# Side-chain changes in an antibody Fv against an archaeal DUF2283 domain-containing protein

Target, the DUF2283 domain-containing protein: MEATVENVDKLDVAYDKQRDVLYISFGEPREADESKLTENDIVVRYRHGKVVGLTIISFSKRLPPEH

Starting Fv: VH: QVQLVQSGAEVKKPGSSVKVSCKASGGNFRSYAIGWVRQAPGQGLEWVGSVLPAVDLTNYARKFQGRVTITADKSSNIAYMELTSLRFEDTAVYYCARKFEEEEEEEDGYYYKRKEVWGQGTTVTVSS VL: QSALTQPPSASGSPGQSVTISCTGTYNDFGRYNTVSWYQQHAGKVPKLMIFEASERASGVPDRFSGSKSGNTASLTVSGLQAEDEADYYCSSSNAFNEAPVFGGGTKLTVL

Predicted structure:
């Protein structure tokens, strides 16, 4: 799979605690016109064929447990 | 050609449940969220909730949390909205909708234009 | 959350311009939210007119324009025509989860 990602050095992050979903935006948050599930339950959000963000489902369960 | 076709009108008693279907044709069912909006007689638009079929990620308006369930059947390309514990004020037309963008050629170049497709609406009447 | 505030009605004569306002809270118009405008003729399904505050949807004439400043979005209809008589709704939607909140609607009358 090949995708164009812009603004990788400028992240904006929002966490939805009720749904346990982490949203990552590359640059200013933009609405997606297409979303695709990758393996490991990470959704890639596209706009006009470019990656604009990620939606990470079950985020807290991906964190390693502490001691 | 993207189309959304909804199930027919329903008459229900208070306290019962209704399940409205929304069959999508054309486009990629899994990749675009399907939203549900209702409109009571003589009233404005009110968002109920949505589902992103690719991952079954739902989002419900706070007013409906606990009473609404929105699902998507990816094998049939049908989304469902079920509303329980019906009240008289739930009488409304229920619409499903989805948005997408298509590239369109115009005189001075190509532009992405937003399109929204709305189902025809499903009238739900709650009466005793 | 709260509904967005719109005037209940607006009017204008053919050929004039009318602006409909839509006011929300800081969260309704923050960096994570985008604004849309819908037109609905009596008995018809809503039609998207403006998205991302100022972009026209497919097939929408350029006499419809939108803008946003602070906690207020505006829809301007120039060159008013009889067919523009309809209800107009604004909405604010979170760009991440697309959870719109609608305004109460404005009935536009063409005199």

Binder residues carry the prefix H: (heavy chain) or L: (light chain), and target residues have none. Numbering is sequential along each chain.

The site combined a highly charged stretch from E28 to E34 with D12, R19, R45, R47 and H48, and with hydrophobic strand residues including A14, Y23, L37, V43 and I57. Initially, the light chain covered the area around D12, Y23 and P29, CDR-H3 met E31, D33, R47 and H48, and the other heavy-chain loops reached S35, L37 and R19.

All structures and effects on binding described here were computed rather than measured. Each round altered the best design so far, called the current lead, and was compared with it.

## Round 1: L:A95I

The L:A95I substitution greatly enhanced predicted affinity and was carried forward. In CDR-L3, alanine had rested against P29, R30 and E31, with a backbone hydrogen bond to R45. Isoleucine lost that bond but kept the packing, and its larger, branched side chain probably filled the space better. Nearby, L:R31 gained contact with P29, while L:F96 left S25 and P29 and L:T34 lost its hydrogen bond to E31.

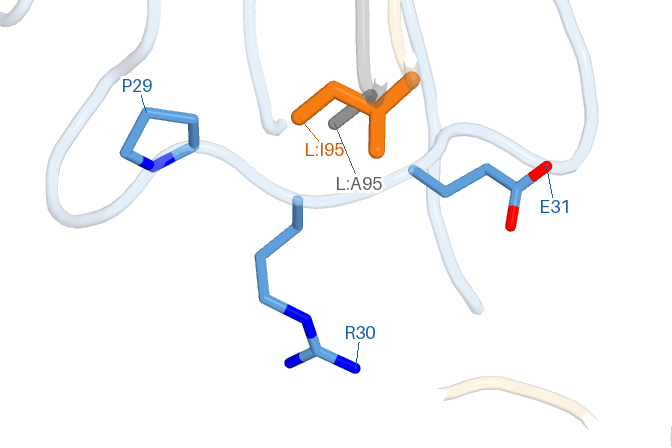
L:A95I beside P29, R30 and E31, with the old side chain in gray, the new one in orange and target residues in blue. Dashes in these pictures mark polar contacts in a single prediction; the text follows the consensus of the predictions, so the two can differ.

## Round 2: H:E101Y

According to the structural model, H:E101Y decreased binding, and it was discarded. This CDR-H3 glutamate formed a salt bridge with R47 and a hydrogen bond with H48, although it lay against the like-charged D33. Tyrosine still touched D33 and hydrogen-bonded to R47, but losing the charge pair and the H48 bond apparently outweighed any relief from repulsion.

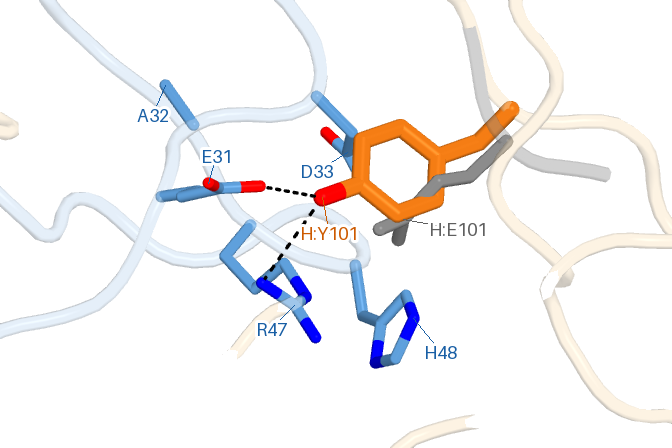
H:E101Y with target residues D33, R47 and H48.

## Round 3: L:F96W

The predicted effect of L:F96W was weaker binding, so phenylalanine stayed. Its ring, in CDR-L3, lay against A14, Y23 and R45. Tryptophan exchanged the R45 contact for a hydrogen bond to S25, and L:Y32 lost contact with A14. The bulkier indole may have crowded this patch.

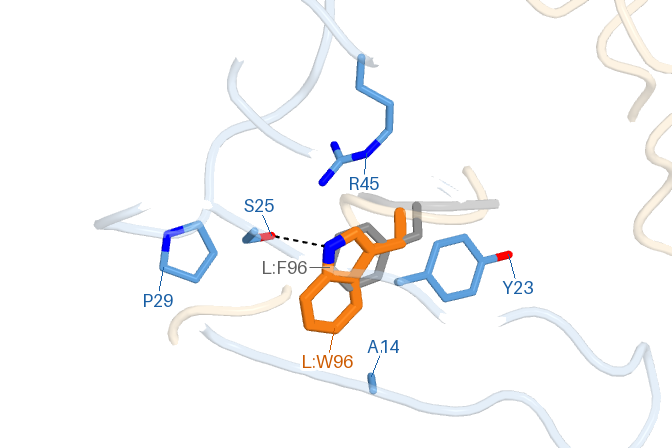
L:F96W with target residues A14, Y23, S25 and R45.

## Round 4: H:V55F, L:E52Y and L:I95H

The variant carrying H:V55F, L:E52Y and L:I95H was predicted to be a far weaker binder than the current lead and was dropped. Beforehand, H:V55 in CDR-H2 had contacted L37, V43 and I57, L:E52 in CDR-L2 had paired with R47, and L:I95 had covered P29 to E31. The variant could not be placed reliably on the target, so its contacts were unknown and no single change could be blamed.

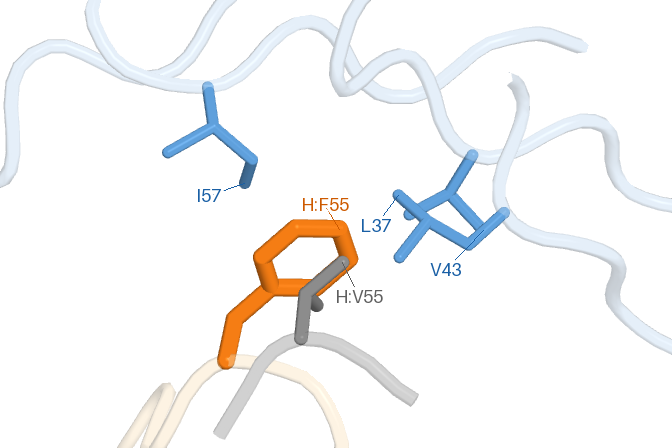
H:V55F with target residues L37, V43 and I57.

## Round 5: H:Y32H

H:Y32H gave a predicted gain in affinity and joined the current lead. The CDR-H1 tyrosine had leaned on D33 and E34, whereas histidine hydrogen-bonded to the D33 backbone. A smaller polar ring making a directed bond plausibly suited this acidic strand better. The close approach of L:E98 to the like-charged E31 also disappeared.

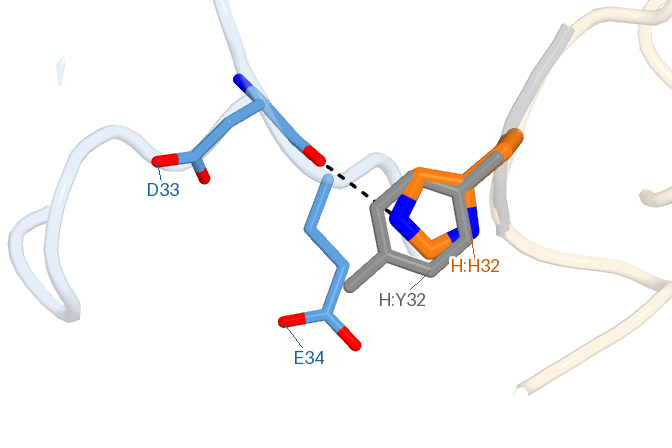
H:Y32H with target residues D33 and E34.

## Round 6: H:L52V, L:R31A and L:Y32F

Together, H:L52V, L:R31A and L:Y32F sharply reduced predicted affinity and were not kept. H:L52 in CDR-H2 had touched S35. In CDR-L1, L:R31 had formed salt bridges with D12 and E28, and L:Y32 had hydrogen-bonded to D12 while lying against A14 and P29. The changes removed bulk, a charge and a hydroxyl at once, and no trustworthy model of the complex emerged to suggest which loss mattered.

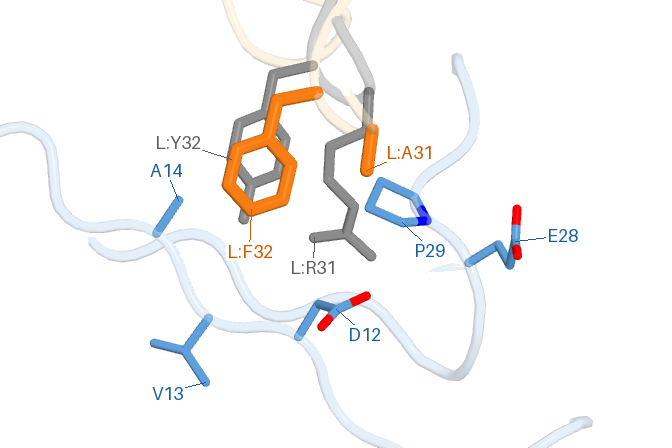
L:R31A and L:Y32F with target residues D12, A14, E28 and P29.

## Round 7: L:R31Q

In the model, L:R31Q left binding essentially unaffected, and arginine was retained. Glutamine gave up the salt bridges to D12 and E28 and only grazed D12 and P29. Those bridges apparently contributed little overall, as can happen when water competes for charged groups.

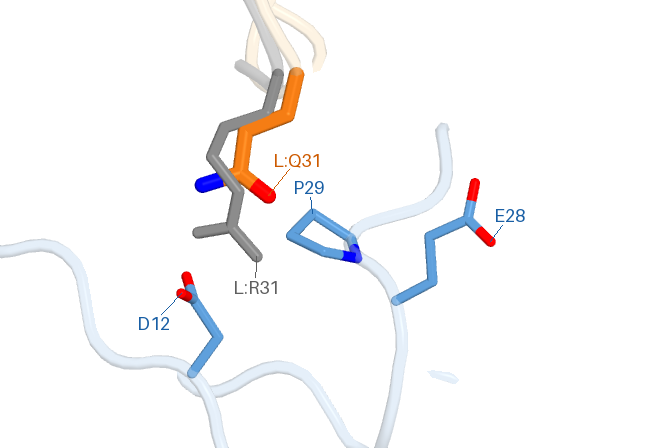
L:R31Q with target residues D12, E28 and P29.

## Round 8: H:K99Y

H:K99Y was expected to make binding much weaker and was rejected. The CDR-H3 lysine had formed a salt bridge with E31. Tyrosine instead lay against A32 and hydrogen-bonded to its backbone. These neutral contacts seemed a poor replacement for a positive charge beside E31, which also had the acidic L:E52 nearby.

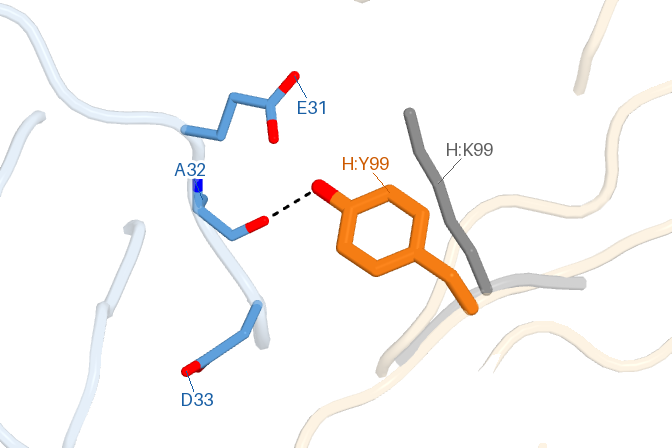
H:K99Y with target residues E31, A32 and D33.

## Round 9: H:N59L

The H:N59L variant was modelled as a much weaker binder than the current lead and was set aside. Both side chains contacted R19 from CDR-H2, so the local contact did not explain the result. Elsewhere, H:S31 lost a hydrogen bond to the S35 backbone, H:L52 left S35 and H:L57 left I57, suggesting that the heavy-chain loops had shifted.

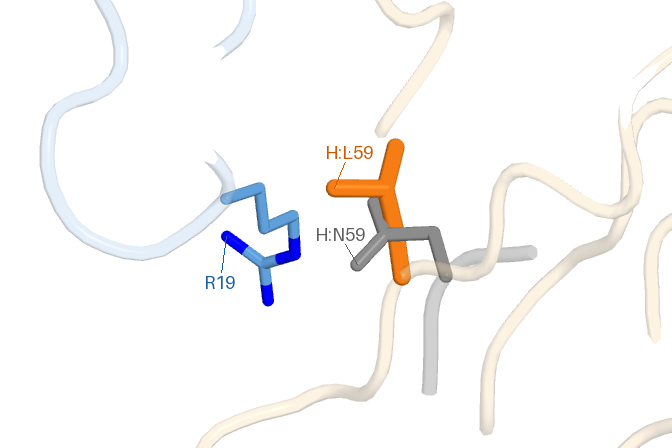
H:N59L with target residue R19.

## Round 10: H:E101N

For H:E101N, the prediction was a loss in affinity, and glutamate stayed. Asparagine replaced the repulsion at D33 with a hydrogen bond and remained against H48. Like tyrosine, however, it lacked the R47 salt bridge and the H48 hydrogen bond, supporting the inference that these made glutamate valuable here.

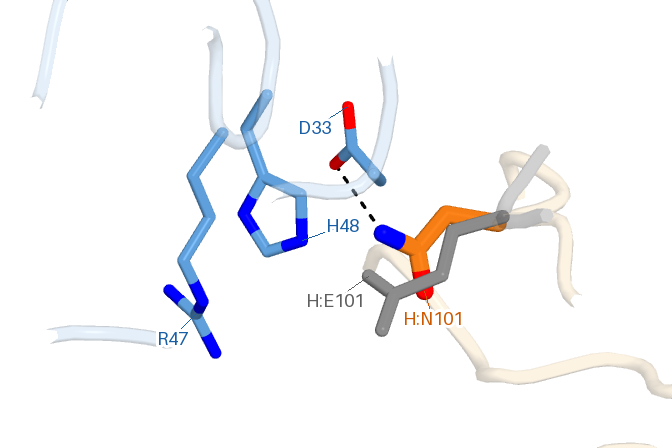
H:E101N with target residues D33, R47 and H48.

## Round 11: H:V55I, H:E101K and H:Y112R

The combination of H:V55I, H:E101K and H:Y112R greatly reduced computed affinity and was discarded. H:I55 reached I57 in addition to L37 and V43. H:K101 paired with E34 but lost R47 and H48, and H:R112 in CDR-H3 found no stable partner where tyrosine had met H48. Losses around R47 and H48 were a plausible cause, although this round did not separate the changes.

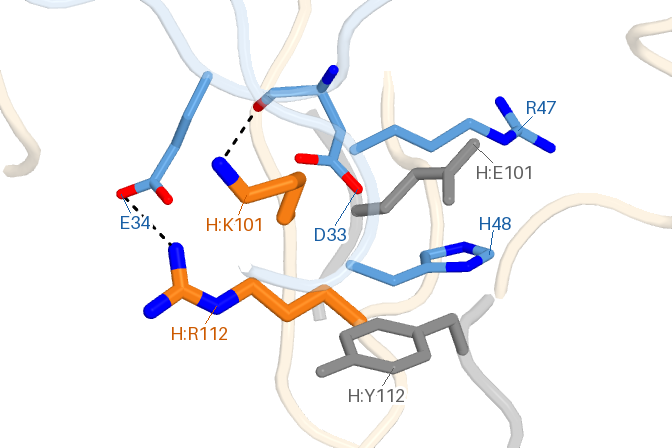
H:E101K and H:Y112R with target residues D33, E34, R47 and H48.

## Round 12: H:Y112D

According to the structural model, H:Y112D strongly decreased binding, leaving the current lead unchanged. Tyrosine had rested against H48, which the short aspartate scarcely reached. A broad aromatic surface probably suited this histidine better than a small charged group did.

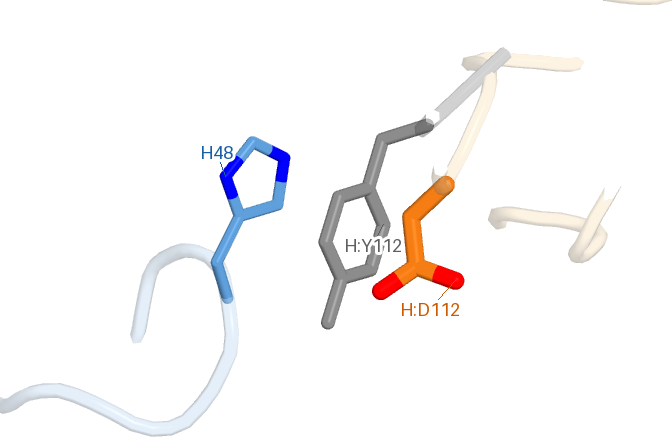
H:Y112D with target residue H48.

## Round 13: L:E52P

L:E52P was predicted to weaken binding, and it was not adopted. Glutamate had formed a salt bridge with R47 despite lying near E31, whereas proline made no lasting target contact. H:L52, H:L57 and L:F96 also lost contacts. Both the missing charge pair and proline's backbone constraint may have contributed.

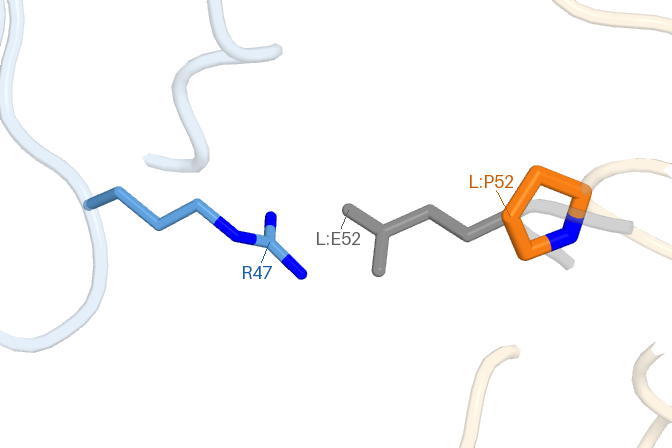
L:E52P with target residue R47.

## Round 14: H:V55A, L:F96L and L:E98R

The variant with H:V55A, L:F96L and L:E98R was a stronger predicted binder than the current lead and replaced it. H:A55 only brushed the hydrophobic patch that valine had contacted, and L:L96 kept Y23 but lost A14 and R45. In CDR-L3, L:R98 hydrogen-bonded to S35, where glutamate had lacked a steady partner. That bond and a positive charge near an acidic region may have helped, but none of the changes was tested alone.

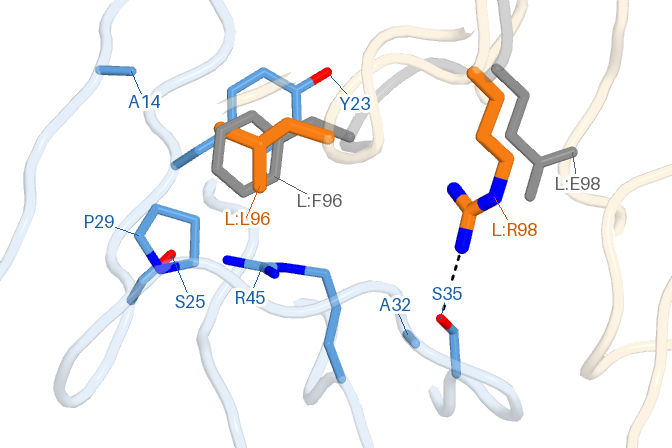
L:F96L and L:E98R with target residues A14, Y23, S35 and R45.

## Round 15: H:A54I

H:A54I probably made no real difference to predicted affinity and was not kept. Alanine in CDR-H2 had only skimmed S35 and L37, while isoleucine settled against K36 and L37. The contacts did not explain why this added packing brought no benefit.

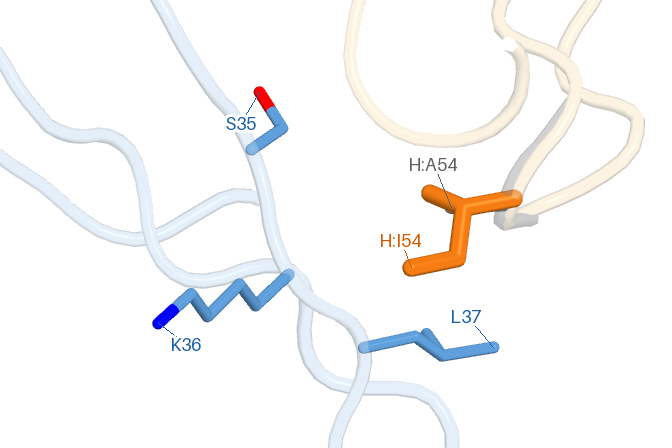
H:A54I with target residues S35, K36 and L37.

## Round 16: H:A33T

The H:A33T substitution was about neutral for computed affinity, and alanine remained. Neither residue engaged the target consistently from this CDR-H1 position, so the added hydroxyl and methyl groups presumably had little to act on.

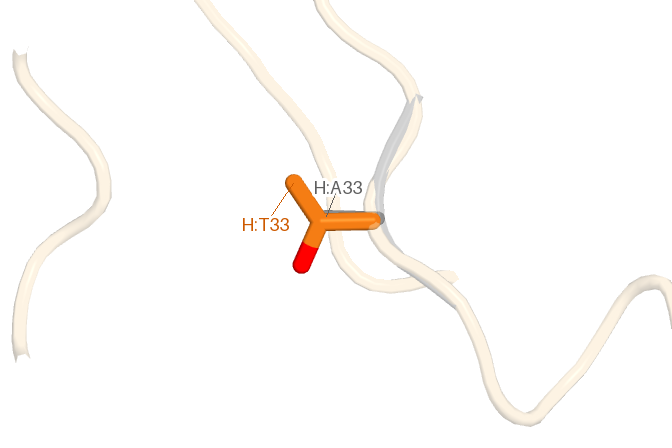
H:A33T, with no target residue close enough to be drawn.

## Round 17: L:P100V

In the model, L:P100V left binding about the same, so proline stayed. Neither side chain held a contact with the target. L:N97 gained one with Y23, suggesting a small adjustment in CDR-L3 of little consequence.

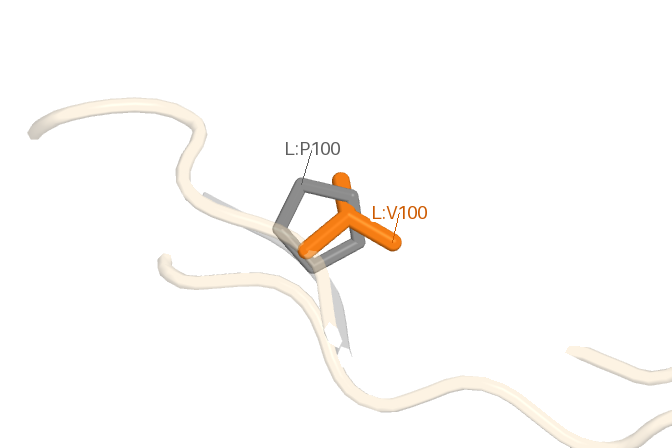
L:P100V, with no target residue near enough to appear.

## Final design

The best design came from round 14 and carried H:Y32H, H:V55A, L:A95I, L:F96L and L:E98R. It was predicted to bind far better than the starting Fv, and its interface was modelled with confidence.

Final Fv: VH: QVQLVQSGAEVKKPGSSVKVSCKASGGNFRSHAIGWVRQAPGQGLEWVGSVLPAADLTNYARKFQGRVTITADKSSNIAYMELTSLRFEDTAVYYCARKFEEEEEEEDGYYYKRKEVWGQGTTVTVSS VL: QSALTQPPSASGSPGQSVTISCTGTYNDFGRYNTVSWYQQHAGKVPKLMIFEASERASGVPDRFSGSKSGNTASLTVSGLQAEDEADYYCSSSNILNRAPVFGGGTKLTVL

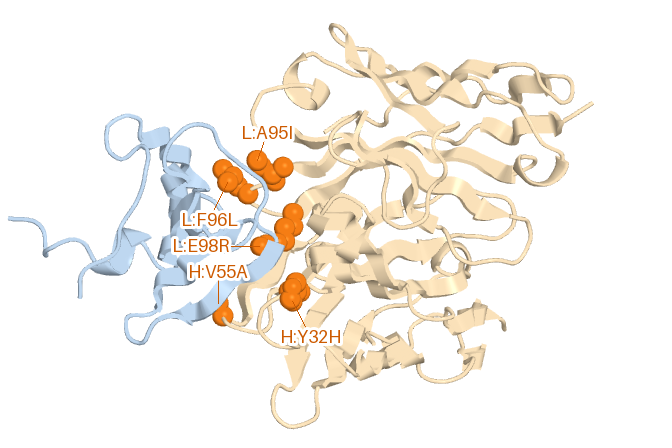
The final complex, with the target in pale blue, the binder in pale orange and side chains that differ from the start as orange spheres.

## What this target wants from a binder

The predictions favored complementary charges at E31 and R47: lysine at H:99 for the former, and glutamates at H:101 and L:52 for the latter, even with acidic target residues close by. They also favored an aromatic ring at H:112 against H48, and asparagine over leucine at H:59 beside R19. The salt bridges from L:R31 appeared dispensable when glutamine took its place.

The individually supported gains were a branched hydrophobic residue at L:95, against P29 to E31, and histidine at H:32, bonded to the D33 backbone. Smaller side chains at H:55 and L:96 with arginine at L:98 were favored as a set, while the changes at H:33, H:54 and L:100 mattered little.

The predictions argued against tryptophan at L:96, against aspartate at H:112, and against trading the salt bridges to E31 or R47 for neutral contacts, even when the replacement made a new hydrogen bond.